The target is a bacterial STAS/SEC14 domain-containing protein: MIEQLSNFPENVVAIVCKGRVTKADYDAVLAPAVRDALEKHDKIRIYYEIAPDFSGFDPGAMWEDFRVGMEHLTRWERVALVTDAEWIKHTMQFFSFMMPGEMKAFSTAQADQARDWIIAQ

The starting binder is a nanobody: QVQLQESGGGLVQAGGSLRLSCTTSGRGYIIPLVSWFRQAPGEEREFVGAIIVEIGIADYADSVKGRFTISRDNAKNTFYLQMNSLKTEDTAVYYCAALAVRRRNPGNYGDYWGQGTQVTVSS

Predicted starting complex, target first:
Amino acid sequence: MIEQLSNFPENVVAIVCKGRVTKADYDAVLAPAVRDALEKHDKIRIYYEIAPDFSGFDPGAMWEDFRVGMEHLTRWERVALVTDAEWIKHTMQFFSFMMPGEMKAFSTAQADQARDWIIAQ
Amino acid sequence: QVQLQESGGGLVQAGGSLRLSCTTSGRGYIIPLVSWFRQAPGEEREFVGAIIVEIGIADYADSVKGRFTISRDNAKNTFYLQMNSLKTEDTAVYYCAALAVRRRNPGNYGDYWGQGTQVTVSS
Repeated sequence: MIEQLSNFPENVVAIVCKGRVTKADYDAVLAPAVRDALEKHDKIRIYYEIAPDFSGFDPGAMWEDFRVGMEHLTRWERVALVTDAEWIKHTMQFFSFMMPGEMKAFSTAQADQARDWIIAQ
Repeated sequence: QVQLQESGGGLVQAGGSLRLSCTTSGRGYIIPLVSWFRQAPGEEREFVGAIIVEIGIADYADSVKGRFTISRDNAKNTFYLQMNSLKTEDTAVYYCAALAVRRRNPGNYGDYWGQGTQVTVSS
């Protein structure tokens, strides 16, 4: 599932992936949240956390994750990725090479540092 | 532009195997993800599987998991869908699709689709 977090500035989309992540989670939670934020702001930030109970992506979720990321590639001002998964960090390197904004990966133990960075001026 | 060309479709008996090919081209584009979709008559397009091009990690629909495998060749221009233990419900037009971005202008994103190749599984 994807849970949207509260208590972030309006230009920050903050989400946590828990358990199995599905295409429906992207369609119902992430894509609308990104779309709504981009209607109000030219550039936005994302806090993207992979929770310790994350067990993987259901079929089609990977396509949707890449689609959302790539569809708005020039509108990401900052991306904080909170994960211990090495393959996700490698994928992020690929996106950071293609985008003008800033990307940082944080370990799950550094989640508070990720939050501080994503909300900073 | 990114161009995708599928080949290798055809008629096969249930329980048989078939390998589809997707040749990709796109001067000046980076292709991070390649996917296979299928569409049976009167149905919506259905996800079959995807591969993260740079690291080779693949994801599959539950209906094909364990039977279908996505791979790429050493030249990295061609992606394969190996279909084993085929069932009559696997009958569809199979599409190769790619997410691509222009290397020097990342605002030029698109999803690109091949023309499709027919797979027919007879009982």

Residues are numbered sequentially along each chain, not by an antibody scheme. Every structure and effect described here comes from computer prediction rather than measurement.

The site is mostly helical and hydrophobic, built around target Met62, Trp63, Phe66, Met70, Trp87, Phe94 and Met98, with charged Arg67 and Glu71 alongside. The binder covers it with all three CDR loops and framework residues Phe37 and Phe47. Each round makes replacements in the reference, the best binder so far.

## Round 1

What happens when CDR3 takes both Tyr109 to Leu and Asp111 to Arg?

Computed binding goes down sharply, and the start remains the reference. Tyr109 rests against target Met70 and Glu71, while Asp111 forms a salt bridge with target Arg67. Lost aromatic packing and charge repulsion are both plausible causes, but the variant cannot be placed reliably on the target.

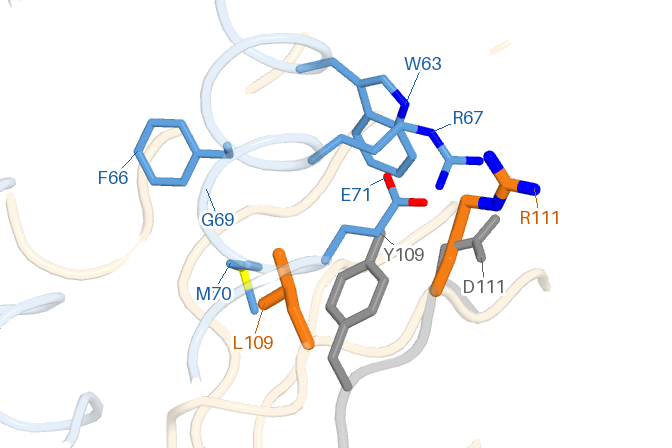
Tyr109 to Leu and Asp111 to Arg are overlaid on the earlier pose, with old side chains gray, new ones orange, and target residues including Arg67, Met70 and Glu71 blue. Dashes in these pictures mark polar contacts in a single prediction; a bond that most other predictions lack is treated as absent in the text.

## Round 2

How does Ile57 to His, in CDR2, fare?

Predicted affinity increases, making this the reference. Both side chains lie against target Trp87, and a flat imidazole may suit that ring better. Binder Asp111 loses its salt bridge to target Arg67, so that pairing appears dispensable.

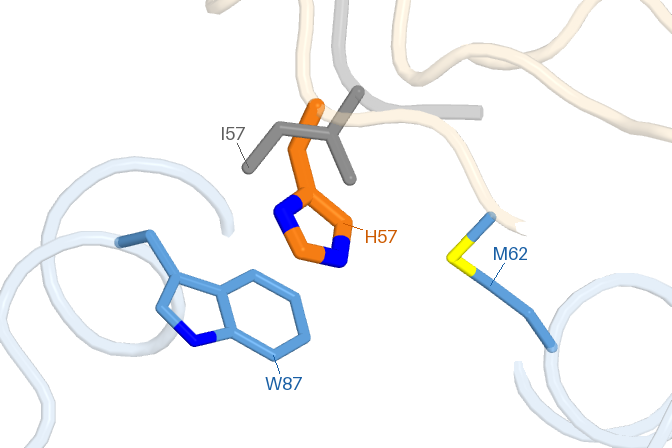
Ile57 to His is shown beside target Met62 and Trp87.

## Round 3

What does Gly107 to Leu do in CDR3?

It scores below the reference and is dropped. Glycine only grazes target Thr74, whereas leucine sits against it, and the salt bridge to target Arg67 returns. These gains do not explain the decline; the loop may need glycine's flexibility.

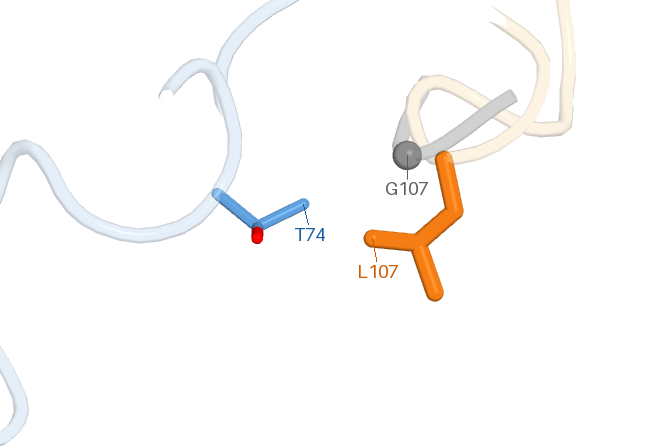
Gly107 to Leu appears next to target Thr74.

## Round 4

What follows from Ile55 to Val in CDR2 with Leu99 to Ile in CDR3?

Computed binding goes up greatly, and both replacements enter the reference. Val55 keeps target His90 but leaves Trp87; Ile99 keeps target Trp63, Phe66 and Arg67 but leaves Met70.

Elsewhere, binder Phe47 gains target Lys23 and Trp63, and binder Ala50 gains target Pro59. Binder Ile30 and Pro32 lose target Met98 and Met70, respectively. The nanobody seems to settle differently, though neither replacement can take the credit alone.

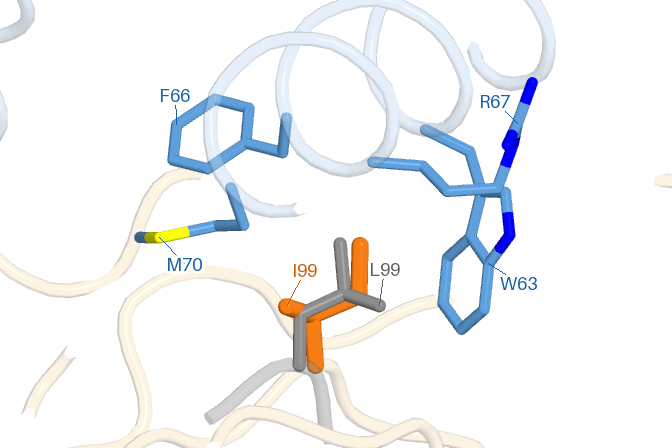
Leu99 to Ile is drawn with target Trp63, Phe66, Arg67 and Met70.

## Round 5

How does the binder respond to His57 to Tyr with Tyr109 to Phe?

Predicted affinity decreases steeply, so neither is kept. Tyr57 touches target Met62 as well as Trp87, and Phe109 retains target Met70 and Glu71. The larger ring at 57 or the missing hydroxyl at 109 could be responsible; the contacts do not settle it.

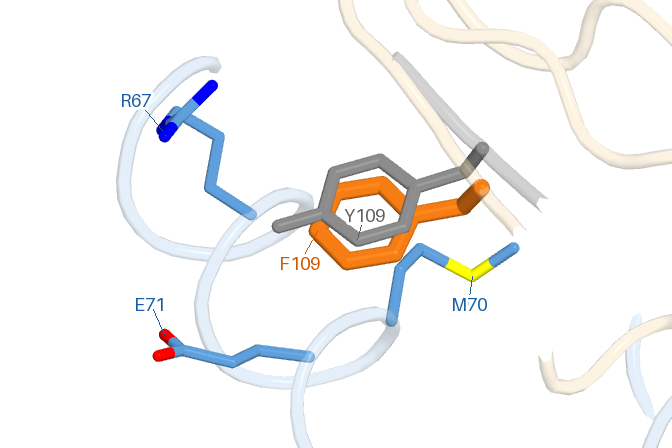
Tyr109 to Phe is shown with target Arg67, Met70 and Glu71.

## Round 6

Where does Leu33 to Ile, in CDR1, rank?

It scores far below the reference. Both isomers contact target Met62, Trp63 and Phe66, but binder Phe47 and Ala50 lose their gains from round 4. Branching nearer the backbone may shift how the binder sits.

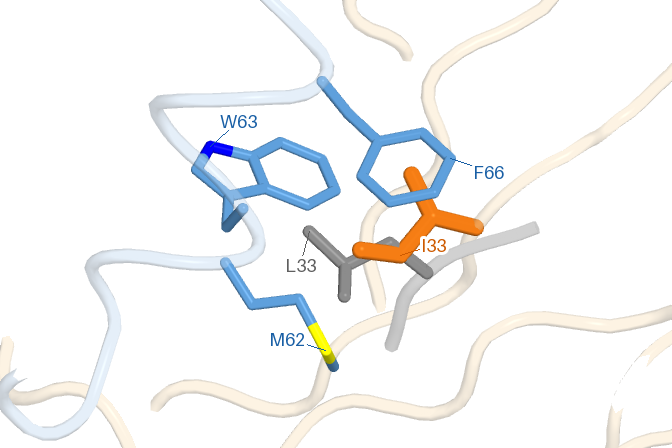
Leu33 to Ile appears among target Met62, Trp63 and Phe66.

## Round 7

What is the effect of Tyr109 to Trp?

Computed binding goes down a long way, and tyrosine stays. Tryptophan keeps target Met70 and Glu71, adds Arg67, and hydrogen bonds to the Met70 backbone. However, binder Phe47 loses target Lys23 and Trp63, and binder Ala50 loses target Pro59, suggesting that the larger ring fits at a cost elsewhere.

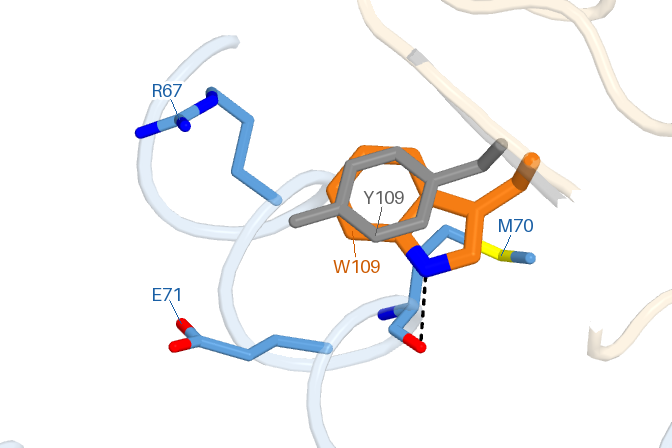
Tyr109 to Trp is drawn beside target Arg67, Met70 and Glu71.

## Round 8

How does His57 to Arg compare?

Predicted affinity decreases greatly, so histidine remains. Arginine still meets target Trp87, but binder Leu33 loses target Met62, and binder Phe47 loses target Lys23 and Trp63. A long, charged chain may fit here less well than a compact ring.

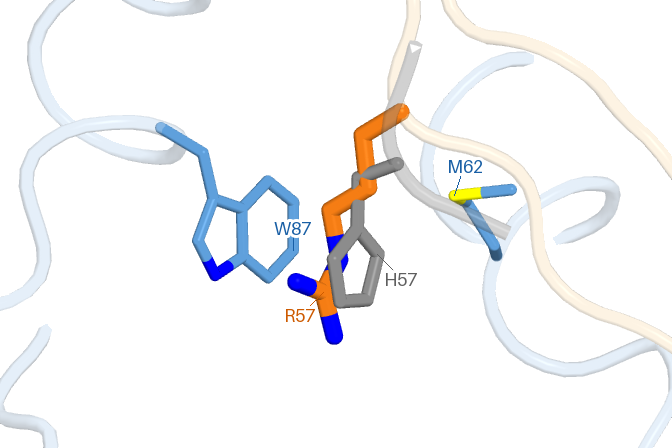
His57 to Arg is shown near target Met62 and Trp87.

## Round 9

What comes of Ala98 to Met in CDR3?

The variant scores far below the reference. Either residue only brushes target Trp63, so the added bulk probably acts indirectly. Binder Ile30, Val55 and Ile99 gain contacts while Phe47 and Ala50 lose some, consistent with a shifted fit.

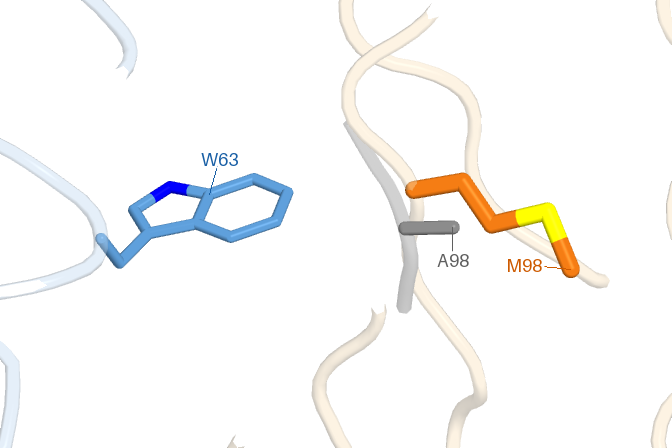
Ala98 to Met appears with target Trp63.

## Round 10

What if Val55 to Gln in CDR2 accompanies Pro106 to Ile in CDR3?

Computed binding goes down heavily, and the pair is discarded. Gln55 adds target Thr91 to His90, and Ile106 reaches beyond target Met98 to Leu73 and Met99. Yet binder Leu33 and Phe47 lose contacts. Either glutamine's polarity or the loss of proline's rigidity could contribute.

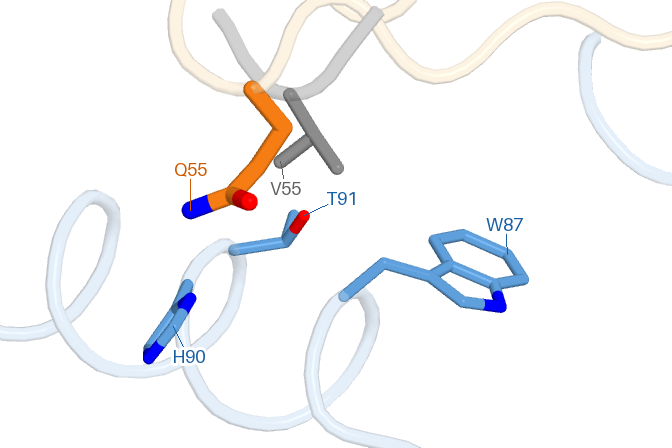
Val55 to Gln is drawn with target Trp87, His90 and Thr91.

## Round 11

How does CDR2 take Ile52 to Arg with His57 to Trp?

Predicted affinity decreases sharply, leaving the reference unchanged. Ile52 nestles among target Met62, Phe66, Trp87 and Thr91, and binder His57 shares target Trp87. Buried charge or crowding may be at fault, but the variant's placement is too uncertain to tell.

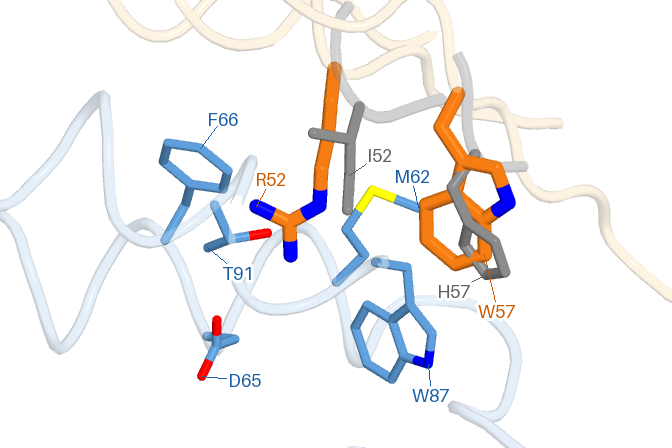
Ile52 to Arg and His57 to Trp are shown with target Met62, Asp65, Phe66, Trp87 and Thr91.

## Round 12

What does Leu33 to Tyr do?

It scores far below the reference, and no dependable bound arrangement emerges. Leucine's space among target Met62, Trp63 and Phe66 may not accommodate a phenol ring. Together with round 6, this suggests that shape matters as well as hydrophobicity.

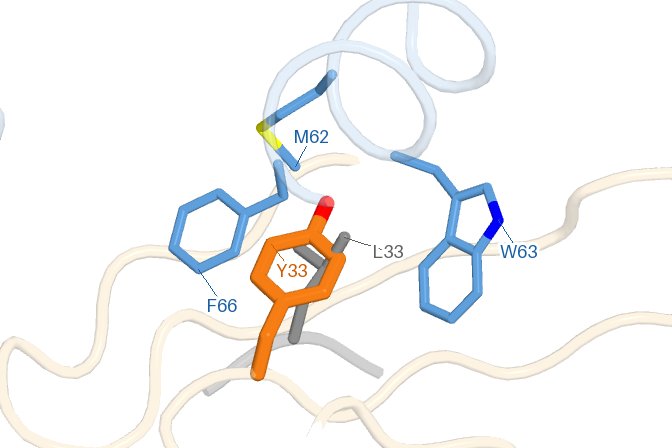
Leu33 to Tyr appears beside target Met62, Trp63 and Phe66.

## Round 13

What is the result of Ala50 to Glu in CDR2?

Computed binding goes down steeply, and alanine is retained. Alanine touches target Pro59 and Met62, glutamate only Met62. Binder Phe47 also loses contacts, and binder Asp59 loses its salt bridge to target Arg20. A carboxylate probably suits this nonpolar spot poorly.

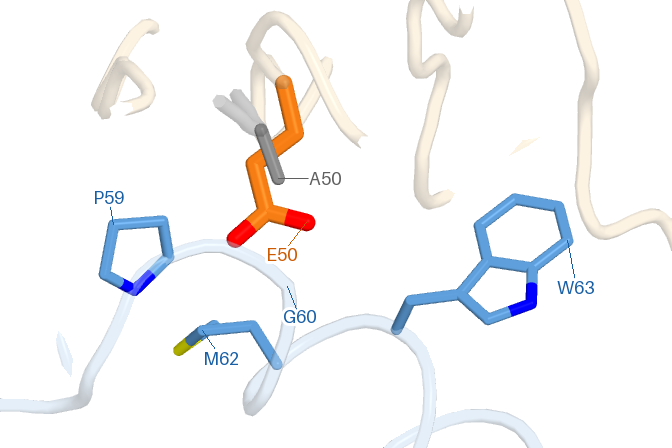
Ala50 to Glu is drawn with target Pro59, Gly60, Met62 and Trp63.

## Round 14

How does Pro106 to Trp fare?

Predicted affinity decreases by a wide margin, so proline stays. Tryptophan keeps target Met98 and adds Leu73, but binder Phe47 and Ala50 lose contacts. Proline may hold CDR3 in a shape that suits the rest of the interface.

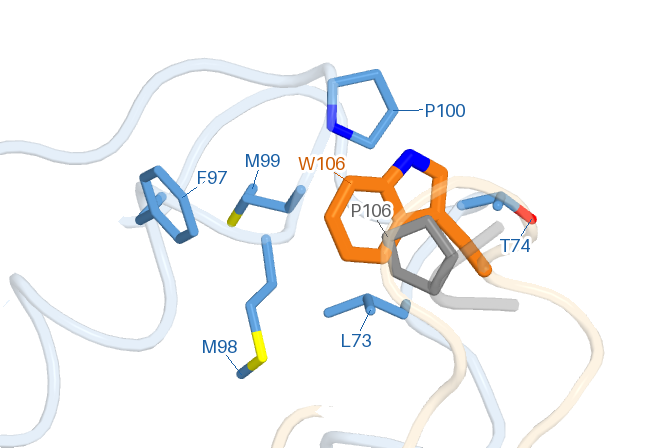
Pro106 to Trp is shown near target Leu73, Phe97, Met98 and Met99, with the old binder overlaid on the new pose.

## Round 15

Where does Ala50 to Phe with Ile52 to Gln rank?

The pair scores far below the reference. Phe50 keeps target Met62 but loses Pro59, while Gln52 trades isoleucine's hydrophobic packing for a hydrogen bond to target Thr91. That trade looks unfavorable, though bulk at 50 could also be to blame.

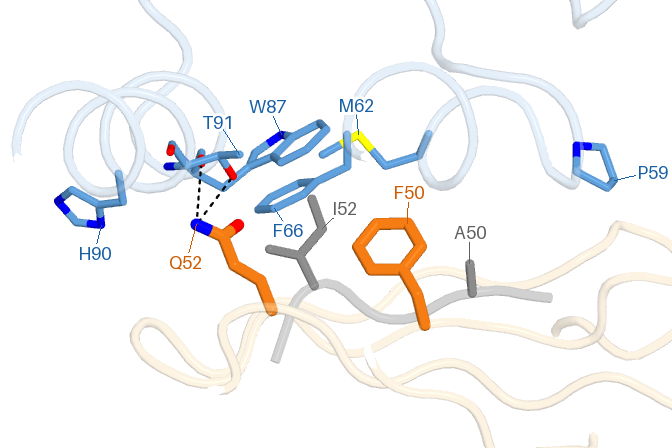
Ala50 to Phe and Ile52 to Gln appear with target Pro59, Met62, Phe66, Trp87 and Thr91.

## Round 16

What happens with Pro32 to Leu in CDR1?

Computed binding goes up, and the variant becomes the reference. Proline contacts target Phe66 and Phe94; leucine keeps both and reaches Met70, Phe95 and Met98. It appears to fill this hydrophobic patch without costing contacts elsewhere.

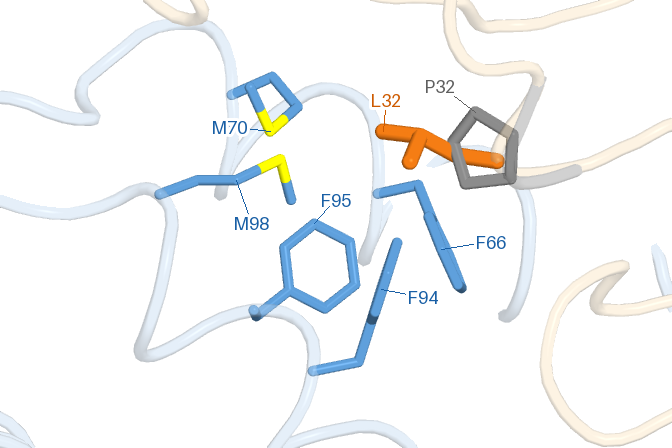
Pro32 to Leu is drawn among target Phe66, Met70, Phe94, Phe95 and Met98.

## What the predictions favor

The best design carries Pro32 to Leu, Ile55 to Val, Ile57 to His and Leu99 to Ile, and scores far above the start: QVQLQESGGGLVQAGGSLRLSCTTSGRGYIILLVSWFRQAPGEEREFVGAIIVEVGHADYADSVKGRFTISRDNAKNTFYLQMNSLKTEDTAVYYCAAIAVRRRNPGNYGDYWGQGTQVTVSS

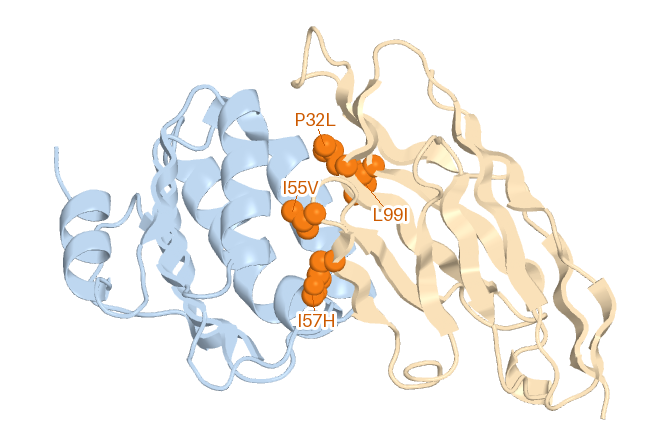
The final complex shows the target in pale blue and the binder in pale orange, with changed side chains as orange spheres.

The predictions favor medium-sized aliphatic side chains around target Phe66: binder Leu32, Leu33, Ile52 and Ile99. They also favor compact His57 against target Trp87, small Ala50 against target Pro59, and aromatic Tyr109 beside target Met70 and Glu71. Binder Val55, against target His90, is supported only together with Ile99.

Framework Phe37 and Phe47 help cover target Trp63, and many lower-ranked variants lose Phe47's contacts with target Lys23 and Trp63. Restoring the salt bridge to target Arg67 does not rescue a variant.

The predictions argue against reshaping binder Leu33, placing long charged chains at 50 or 57, and enlarging Ala98, Pro106, Gly107 or Tyr109. Polar residues at 52 also look unfavorable, though they appear only in paired replacements. Added local contact seems to help only when the rest of the interface stays in place.